Designing a minibinder against a Paenibacillus DUF4332 protein

The target was a DUF4332 domain-containing protein from Paenibacillus.

Target sequence: MKNNKPPKLDLSTQERAALRKNKIKTSEIVHFTTDQLISLLSISEQRARELRARSEFQSIPSIGPKFAEDLIQLGYYSLDELRDKEGAVLFEELEKLCGVTIDPCVEDQFRLVIHYAGYPNSSKQWWDFTEERKKYRESSKDIQMKDK

Starting binder sequence: DLEELRDVKDKFDDYFGPDAFERNIEAVRAGELSEEKFLERLSIYKSRYGKPISPKALEAILALAQ

A model of the two together, with the target as the first chain:
């Protein structure tokens, strides 16, 4: 099932007006380059990067604006940048960044976006990665115990 | 508290994507998702937004999933 809802981007009044003037829907932002967004919306390069990244991440089924923000906070602005990453590693980095323990289902969202970087036509949801995560964590416990 | 229930739903969807709360409710009703797993997912309200779900709101949420 594809995510057909528009992304939540926290657009400014000026940004909304510029989209309206150019007859661009919020859902279409992902199809524009950063340079096009800078020109069309009269915004900074950094803001254009953020808008495009938030739009791209939220186009993935079962990915919301808060998790998209987490990816950006970790320094990722595209699915292509996630292609060679590991979900467990990114999850640990998020916990370190936030200074708190986070529910394991969030690791499944990392695994999902990495999957979409290689398989953009997938219909998978983040809960399809729960068994993979549990098996990984069980194997990590076994390795940890052996290395003691 | 209809206000707390809506906030829990909005924050759940902000994390897990549009309509995620409703889909999880429907999955529990259908026996496709356990209540235990749904409660685990709901815990993001505390872990990511710093707000424990009140027992009253939690009771209301689980009642929706019947």
């Amino acid at each position: 099932m594809k995510n057909n809802k528009p992304p939540k981007l926290d657009l400014s009044t000026q940004e909304r007006a510029a989209l309206r003037k150019n007859k661009i829907k919020t859902s279409e932002i992902v199809h524009f380059t950063t340079d096009q967004l800078i020109s069309l919306l009269s915004i900074s390069e950094q803001r254009a990067r953020e808008l495009r990244a938030r739009s791209e991440f939220q186009s993935i089924p079962s990915i919301g604006p808060k998790f998209a923000e987490d990816l950006i906070q970790l320094g990722y602005y595209s699915l292509d940048e996630l292609r060679d990453k590991e979900g467990a590693v990114l999850f640990e980095e998020l916990e370190k960044l936030c200074g708190v323990t986070i529910d394991p289902c969030v690791e499944d969202q990392f695994r999902l976006v990495i999957h979409y970087a290689g398989y953009p036509n997938s219909s998978k949801q983040w809960w399809d990665f729960t068994e993979e995560r549990k098996k990984y964590r069980e194997s990590s416990k076994d390795i940890q115990m052996k290395d003691k | 508290d209809l206000e707390e229930l809506r906030d829990v739903k909005d924050k759940f969807d902000d994390y897990f994507g549009p309509d995620a709360f409703e889909r999880n409710i429907e999955a529990v009703r259908a026996g496709e998702l356990s209540e235990e797993k749904f409660l685990e997912r709901l815990s993001i309200y505390k872990s990511r937004y710093g707000k424990p779900i009140s027992p009253k709101a939690l009771e209301a949420i689980l009642a929706l999933a019947q």

Every structure and binding outcome described here was predicted by computation, and none was measured.

Round 1. Phe16Leu in the binder's first helix, together with Ile44Leu and Arg48Lys in its third, was predicted to bind more weakly than the starting design. Neither version could be placed reliably on the target, so no contact could explain the cost of these conservative replacements. The starting design remained the current lead.

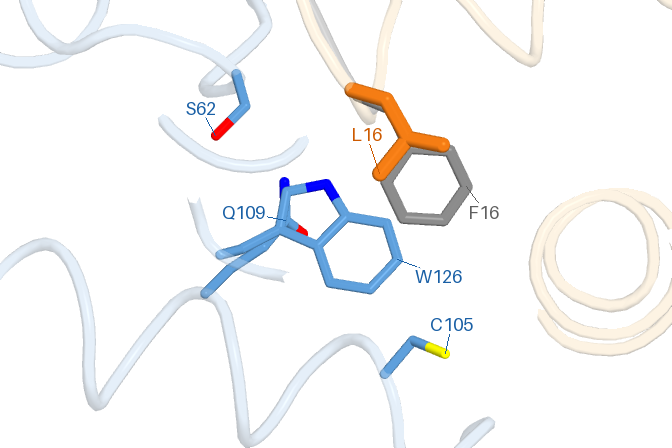
Phe16Leu, with the old side chain in gray, the new one in orange, and target Ser62, Cys105, Gln109 and Trp126 in blue. Here and below, any dashes link polar atoms that lie close in one sampled model; the description keeps to bonds found in a majority of the models.

Round 2. With Tyr15Gln and Phe16His in the first helix and Tyr49Trp in the third, computed binding went down. Neighboring aromatic side chains became more polar while another grew larger, but the binder's position remained too uncertain to trace the effect. All three replacements were dropped.

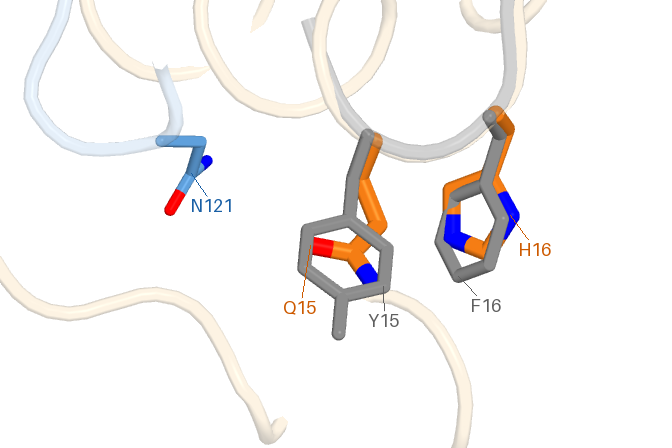
Tyr15Gln and Phe16His near target Asn121, with the old binder superimposed on the new pose.

Round 3. Asp1Met, at the binder's amino terminus, left predicted binding about the same. The methionine removed a negative charge but found no lasting contact with the target, and it was not kept.

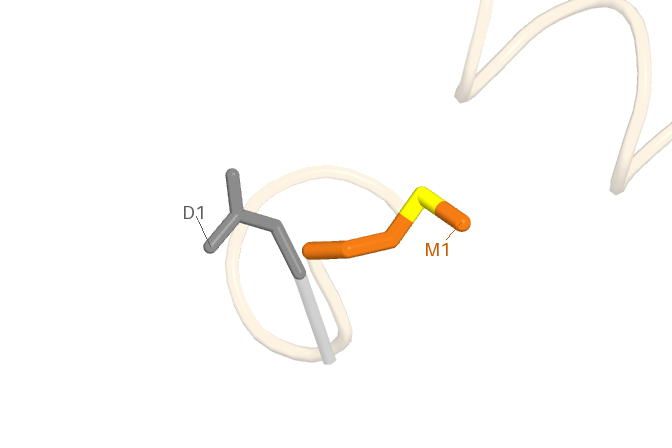
Asp1Met, with no target residue near enough to be drawn.

Round 4. Gly17Gln, in the loop after the first helix, was disfavored by the calculation. Glycine allows backbone turns that other residues adopt poorly, so glutamine may have strained the loop, although there was no dependable model of the complex to support this. Glycine stayed.

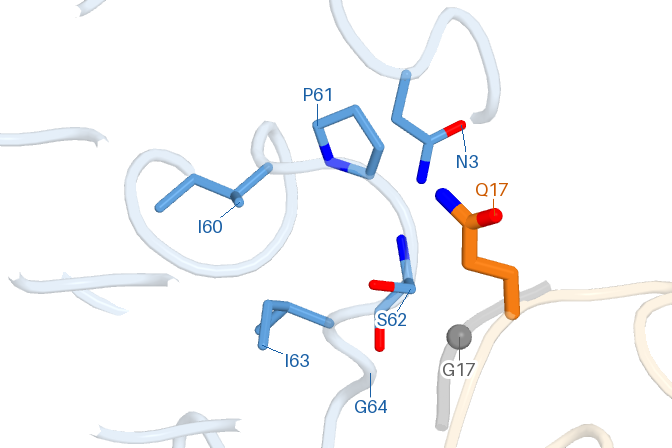
Gly17Gln beside target Asn3 and the stretch from Ile60 to Gly64.

Round 5. Pro18Tyr, in the same loop, made no appreciable difference to computed binding. Exchanging rigid proline for a large aromatic side chain still gave no well-defined placement on the target, and the starting design remained the current lead.

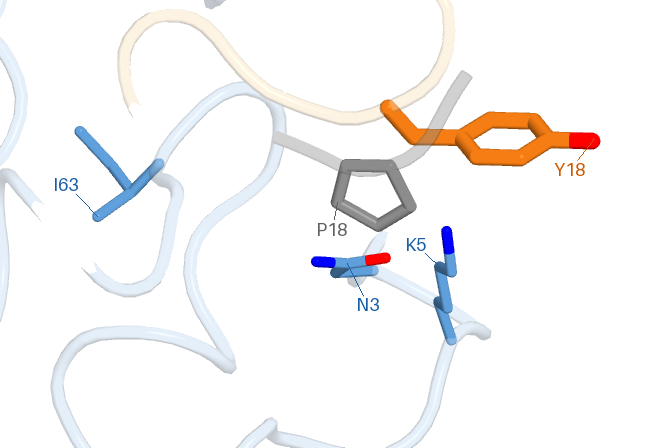
Pro18Tyr with target Asn3, Lys5 and Ile63.

Round 6. Asn24Asp, in the second helix, was predicted to bind far more tightly. The binder now took up a well-defined position, with Asp24 lying against target Trp126 and forming a hydrogen bond to it. Aspartate is nearly the same size as asparagine, but its charged carboxylate is a stronger acceptor for the NH of a tryptophan ring, which may have helped establish this arrangement. The variant became the current lead.

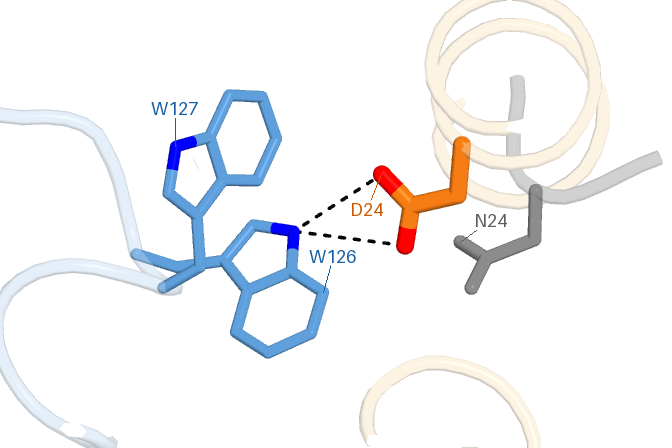
Asn24Asp beside target Trp126 and Trp127.

Round 7. Asp24Leu, at the same binder position, sent computed binding sharply down. Leucine still rested against target Trp126, but its hydrocarbon side chain could not make the hydrogen bond. This suggested that nonpolar contact alone was insufficient here and that the carboxylate mattered at this stage. Asp24 was retained.

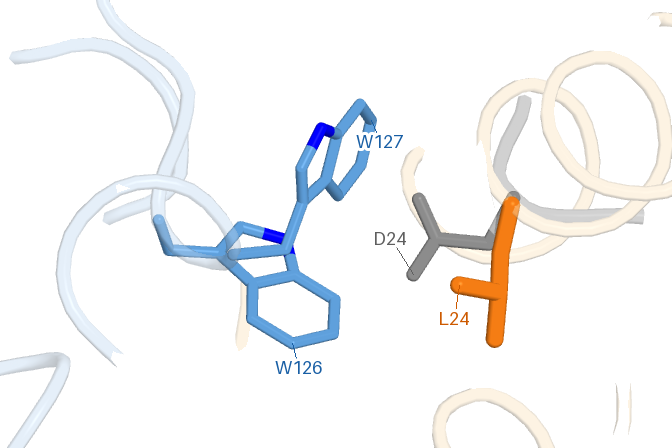
Asp24Leu beside target Trp126 and Trp127.

Round 8. Pro18Gln in the loop, with Lys37Leu and Ser43Gly in the third helix, was favored by the calculation. Gln18 lay against target Lys5, as proline had. Leu37 kept the lysine's contact with target Trp126 and Thr130, offering the tryptophan a wholly nonpolar neighbor, but gave up a salt bridge to target Glu131. Gly43 lost the serine's hydrogen bond to target Asp103, which now bonded to the backbone of binder Ile44. Binder Glu40 gained contact with target Pro104 and a hydrogen bond to the backbone of target Cys105, while binder Asp24 stopped packing against the tryptophan. The third helix may have seated better, though no single replacement could be credited. All three were carried into the current lead.

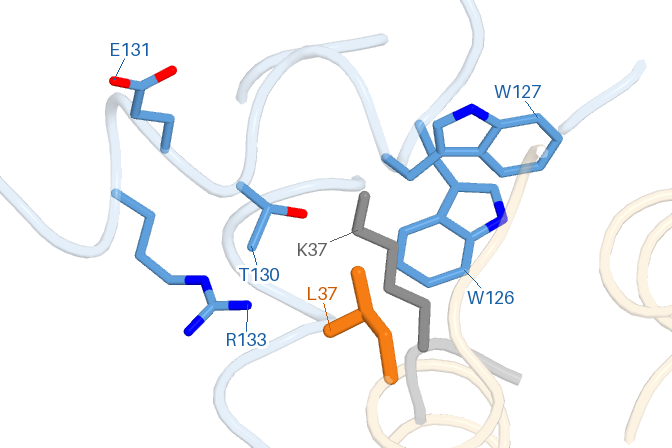
Lys37Leu with target Trp126, Trp127, Thr130, Glu131 and Arg133.

Round 9. Tyr15Leu, in the first helix, was predicted to bind far more weakly. The tyrosine had nestled against target Lys66, Phe67 and Val106 and formed a hydrogen bond to target Asp70. Leucine kept the backbone bond to target Gly64 and added one to target Gln109, but reached neither Val106 nor Asp70. Binder Glu40 also lost its hold on target Pro104 and Cys105. The site appeared to need both the length of the ring and its polar tip, and Tyr15 stayed.

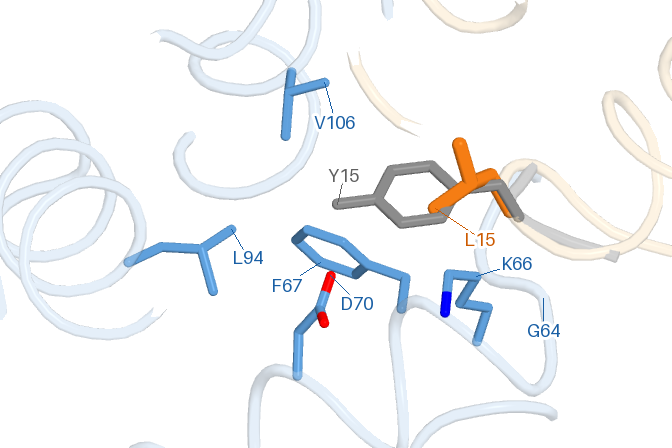
Tyr15Leu among target Gly64, Lys66, Phe67, Asp70, Leu94 and Val106.

Round 10. Computed binding fell steeply with Asp13Ser in the first helix and Leu37Phe and Arg41Leu in the third. Binder position 13 only grazed the target in either form, and Phe37 kept target Trp126 but lost Thr130. Arg41 had lain along target Cys105 and Trp126 and hydrogen-bonded to Gln109, whereas the shorter leucine held no lasting contact. Binder Glu40 also lost interactions, including a salt bridge to target Arg133. Removing the arginine was a plausible cause, but it was not tested alone. The set was discarded.

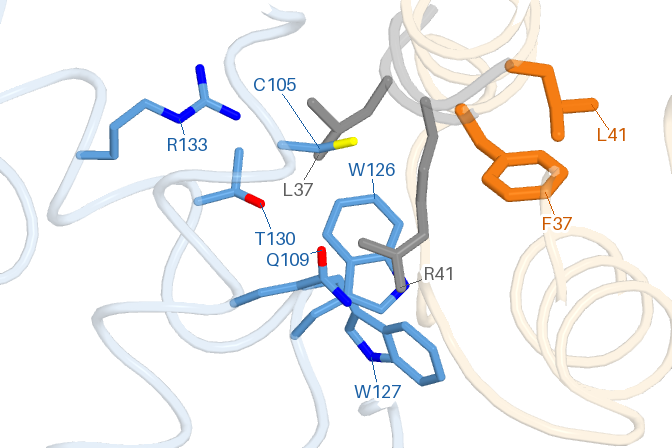
Leu37Phe and Arg41Leu with target Cys105, Gln109, Trp126, Trp127, Thr130 and Arg133.

Round 11. Leu33Met, in the loop before the third helix, with Arg41Tyr and Ile44Phe in that helix, was strongly disfavored by the calculation. Met33 touched target Trp127 but no longer Trp126. Tyr41 preserved the arginine's packing while its hydrogen bond went to target Asp108 instead of Gln109, and Phe44 lost the backbone bond to target Asp103. Binder Glu40 came away from target Pro104 and Cys105, perhaps because the bulky rings displaced the helix. Gains elsewhere, including a salt bridge from binder Asp14 to target Lys8, did not compensate, and the current lead stood.

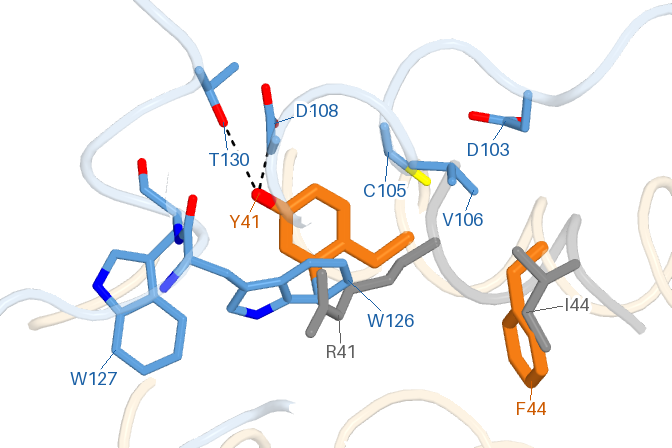
Arg41Tyr and Ile44Phe with target Asp103, Cys105, Val106, Asp108 and Trp126.

Round 12. The combination of Phe16Met, Leu33His and Tyr49Leu was predicted to bind much more weakly. Met16 kept contact with target Gln109 and added target Trp126 and a backbone hydrogen bond to target Ile63. His33 still touched target Trp126 and Trp127. In the third helix, however, Leu49 lost the tyrosine's contact with target Lys66, and binder Glu40 left target Pro104 and Cys105 and paired with target Lys134. These losses may have outweighed the new contacts. None of the replacements was kept.

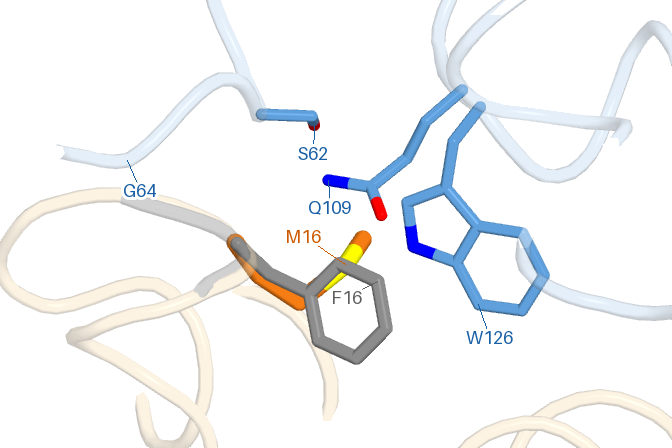
Phe16Met with target Ser62, Gly64, Gln109 and Trp126.

Round 13. Ser47Thr, in the third helix, left computed binding essentially unchanged. Threonine also carries a hydroxyl, and it preserved the hydrogen bond to target Asp103 while adding some packing against that residue. The extra methyl group seemed to be tolerated without benefit, so the current lead kept serine.

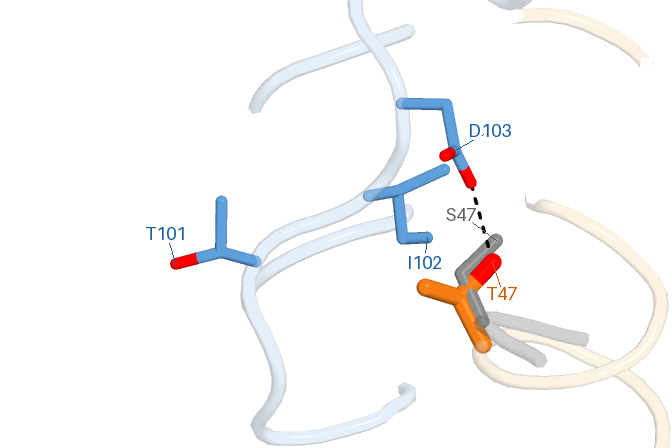
Ser47Thr beside target Thr101, Ile102 and Asp103.

Round 14. With Asp10Glu in the first helix and Leu37Ala and Ile44Val in the third, computed binding went down. Binder position 10 had no lasting contact before or after. Ala37 only brushed target Trp126, where leucine had covered both it and Thr130. Val44 lacked the backbone bond to target Asp103, and binder Glu40 lost its bond to target Cys105. Shortening these nonpolar side chains may have left the helix less well supported, and the set was dropped.

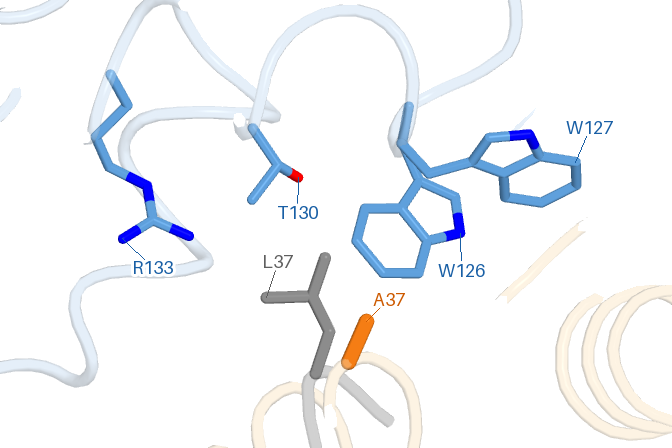
Leu37Ala with target Trp126, Trp127, Thr130 and Arg133.

Round 15. The calculation strongly disfavored Tyr15His, Arg23Lys and Arg41Lys, one in each helix. His15 kept the tyrosine's packing partners and gained hydrogen bonds to target Gln109, but lost the one to target Asp70. Lys41 still lay against target Cys105 and Trp126 without the arginine's bond to Gln109, and binder position 23 stayed out of steady contact. Binder Asp24 lost its bond to target Trp126, and binder Tyr49 left target Lys66. As in round 9, the result suggested a role for the Tyr15 hydroxyl, though here the effects could not be separated. The current lead was unchanged.

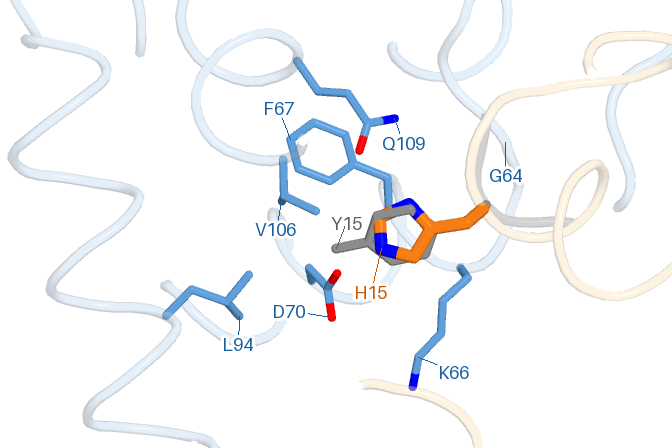
Tyr15His among target Gly64, Lys66, Phe67, Asp70, Val106 and Gln109.

Round 16. Asp14Val, Arg23Val and Ser47Arg, again one per helix, were together predicted to bind far more weakly. Val14 kept the backbone bond to target Lys66, and position 23 still had no lasting partner. Arg47 lost the serine's hydrogen bond and merely skimmed target Thr101 to Asp103, forming no salt bridge despite the nearby acid. Binder Glu40 again left target Pro104 and Cys105 for Lys134. Arginine may have been too long for a site that suited a small hydroxyl side chain, although the valines could have contributed. All three were rejected.

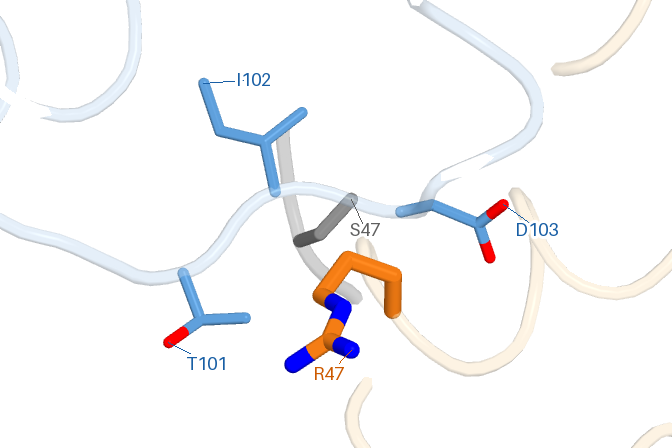
Ser47Arg beside target Thr101, Ile102 and Asp103.

Round 17. Ile44Val on its own left predicted binding about where it was. The hydrogen bond to target Asp103 came from the binder's backbone and survived the smaller side chain. This pointed to Leu37Ala as the likelier source of the decline in round 14, without excluding a combined effect. Isoleucine was retained.

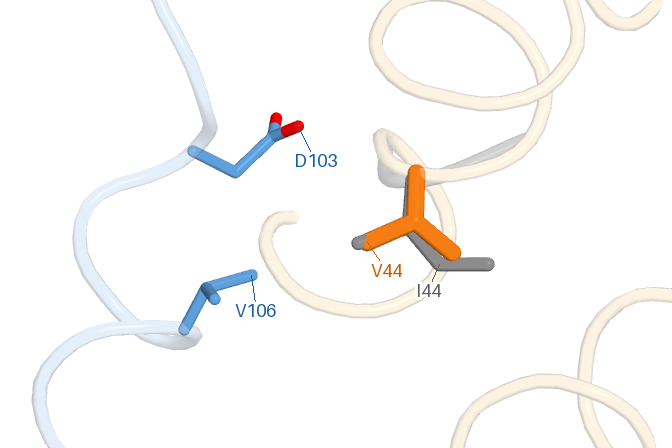
Ile44Val with target Asp103 and Val106.

Round 18. With Ala27Arg, in the second helix, computed binding went up. Arginine lay against target Trp127, as alanine had, and binder Arg23 now joined it there. Arginine's long chain and flat, positively charged end suit the face of an aromatic ring, which may explain the gain. It came even though binder Asp24 lost its hydrogen bond to target Trp126, binder Leu33 left target Trp127, and binder Leu37 left target Thr130. This variant became the current lead.

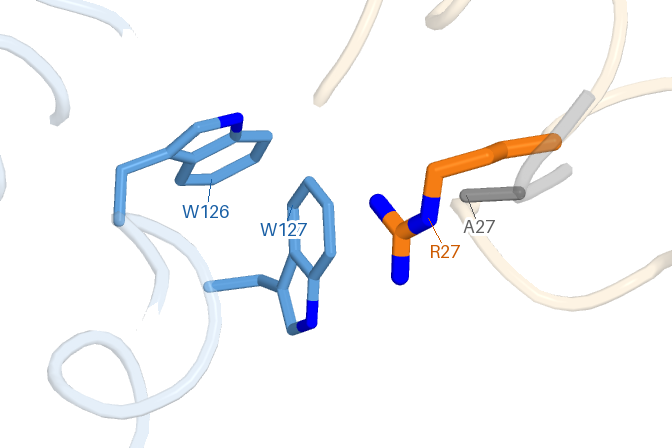
Ala27Arg beside target Trp126 and Trp127.

Round 19. Arg27Phe was predicted to bind more weakly. Phenylalanine also rested on target Trp127, but binder Arg23 no longer did. Binder Leu33 regained that tryptophan, and hydrogen bonds returned from binder Asp24 to target Trp126 and from binder Arg41 to target Gln109, without making up the difference. Since alanine, arginine and phenylalanine all touched the ring, arginine's advantage probably lay in its charge or in the accompanying Arg23 contact. Arg27 was kept.

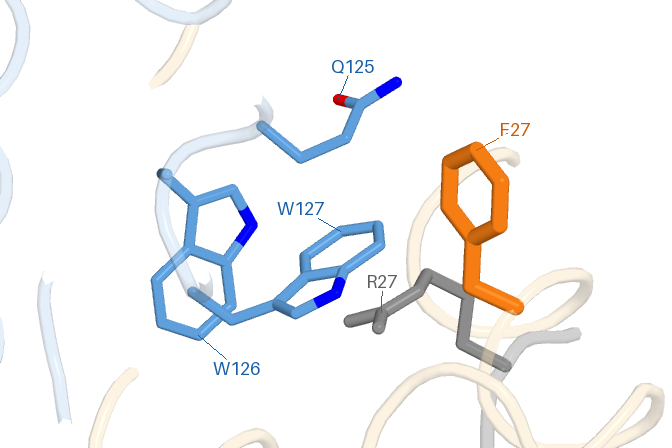
Arg27Phe with target Gln125, Trp126 and Trp127.

The best design overall came from round 18 and carried Pro18Gln, Asn24Asp, Ala27Arg, Lys37Leu and Ser43Gly. It had a confidently modelled interface and was predicted to bind far more tightly than the starting design.

Final binder sequence: DLEELRDVKDKFDDYFGQDAFERDIERVRAGELSEELFLERLGIYKSRYGKPISPKALEAILALAQ

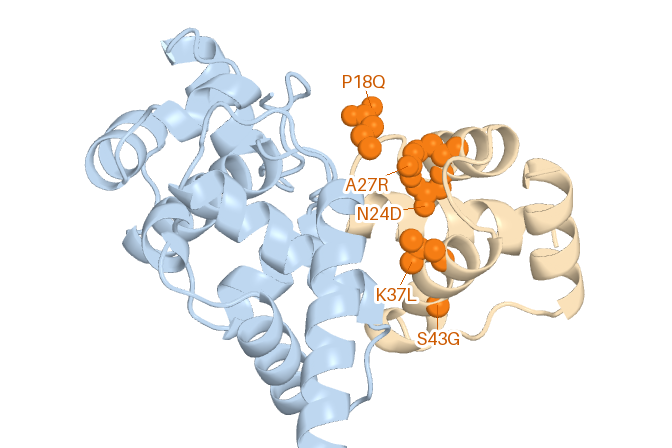
The whole final complex, with the target in pale blue, the binder in pale orange, and side chains that differ from the start as orange spheres.

In the binder's first helix, the predictions favored tyrosine at position 15, with its ring against target Lys66, Phe67 and Val106 and a hydrogen bond to target Asp70. The backbones of binder residues 14 and 15 bonded to target Lys66 and Gly64. Around this anchor, binder Phe16 lay against target Gln109 and binder Tyr49 against target Lys66, while binder Asp19 and Arg48 formed salt bridges with target Lys5 and Asp70, respectively.

Near target Trp126 and Trp127, the predictions favored aspartate at binder position 24 and arginine at 27, alongside Arg23. Asp24 brought the largest computed gain, although its hydrogen bond was absent from the best design. Binder Leu33, Leu37 and Arg41 covered target Trp126, but the evidence for them came only from combined replacements. Along target Asp103 to Cys105, the favored designs had binder Glu40 bonded to the target backbone, isoleucine or valine at 44, and serine or threonine at 47.

The predictions argued directly against leucine at binder position 15 or 24, phenylalanine in place of Arg27 and, in the starting design, glutamine at 17. Less directly, they argued against alanine at 37, replacing Arg41, and bulky side chains at 44 or 47. Many disfavored variants gained new contacts while binder Glu40 lost its bond to target Cys105, so the calculation appeared to favor keeping the third helix seated over adding contacts elsewhere.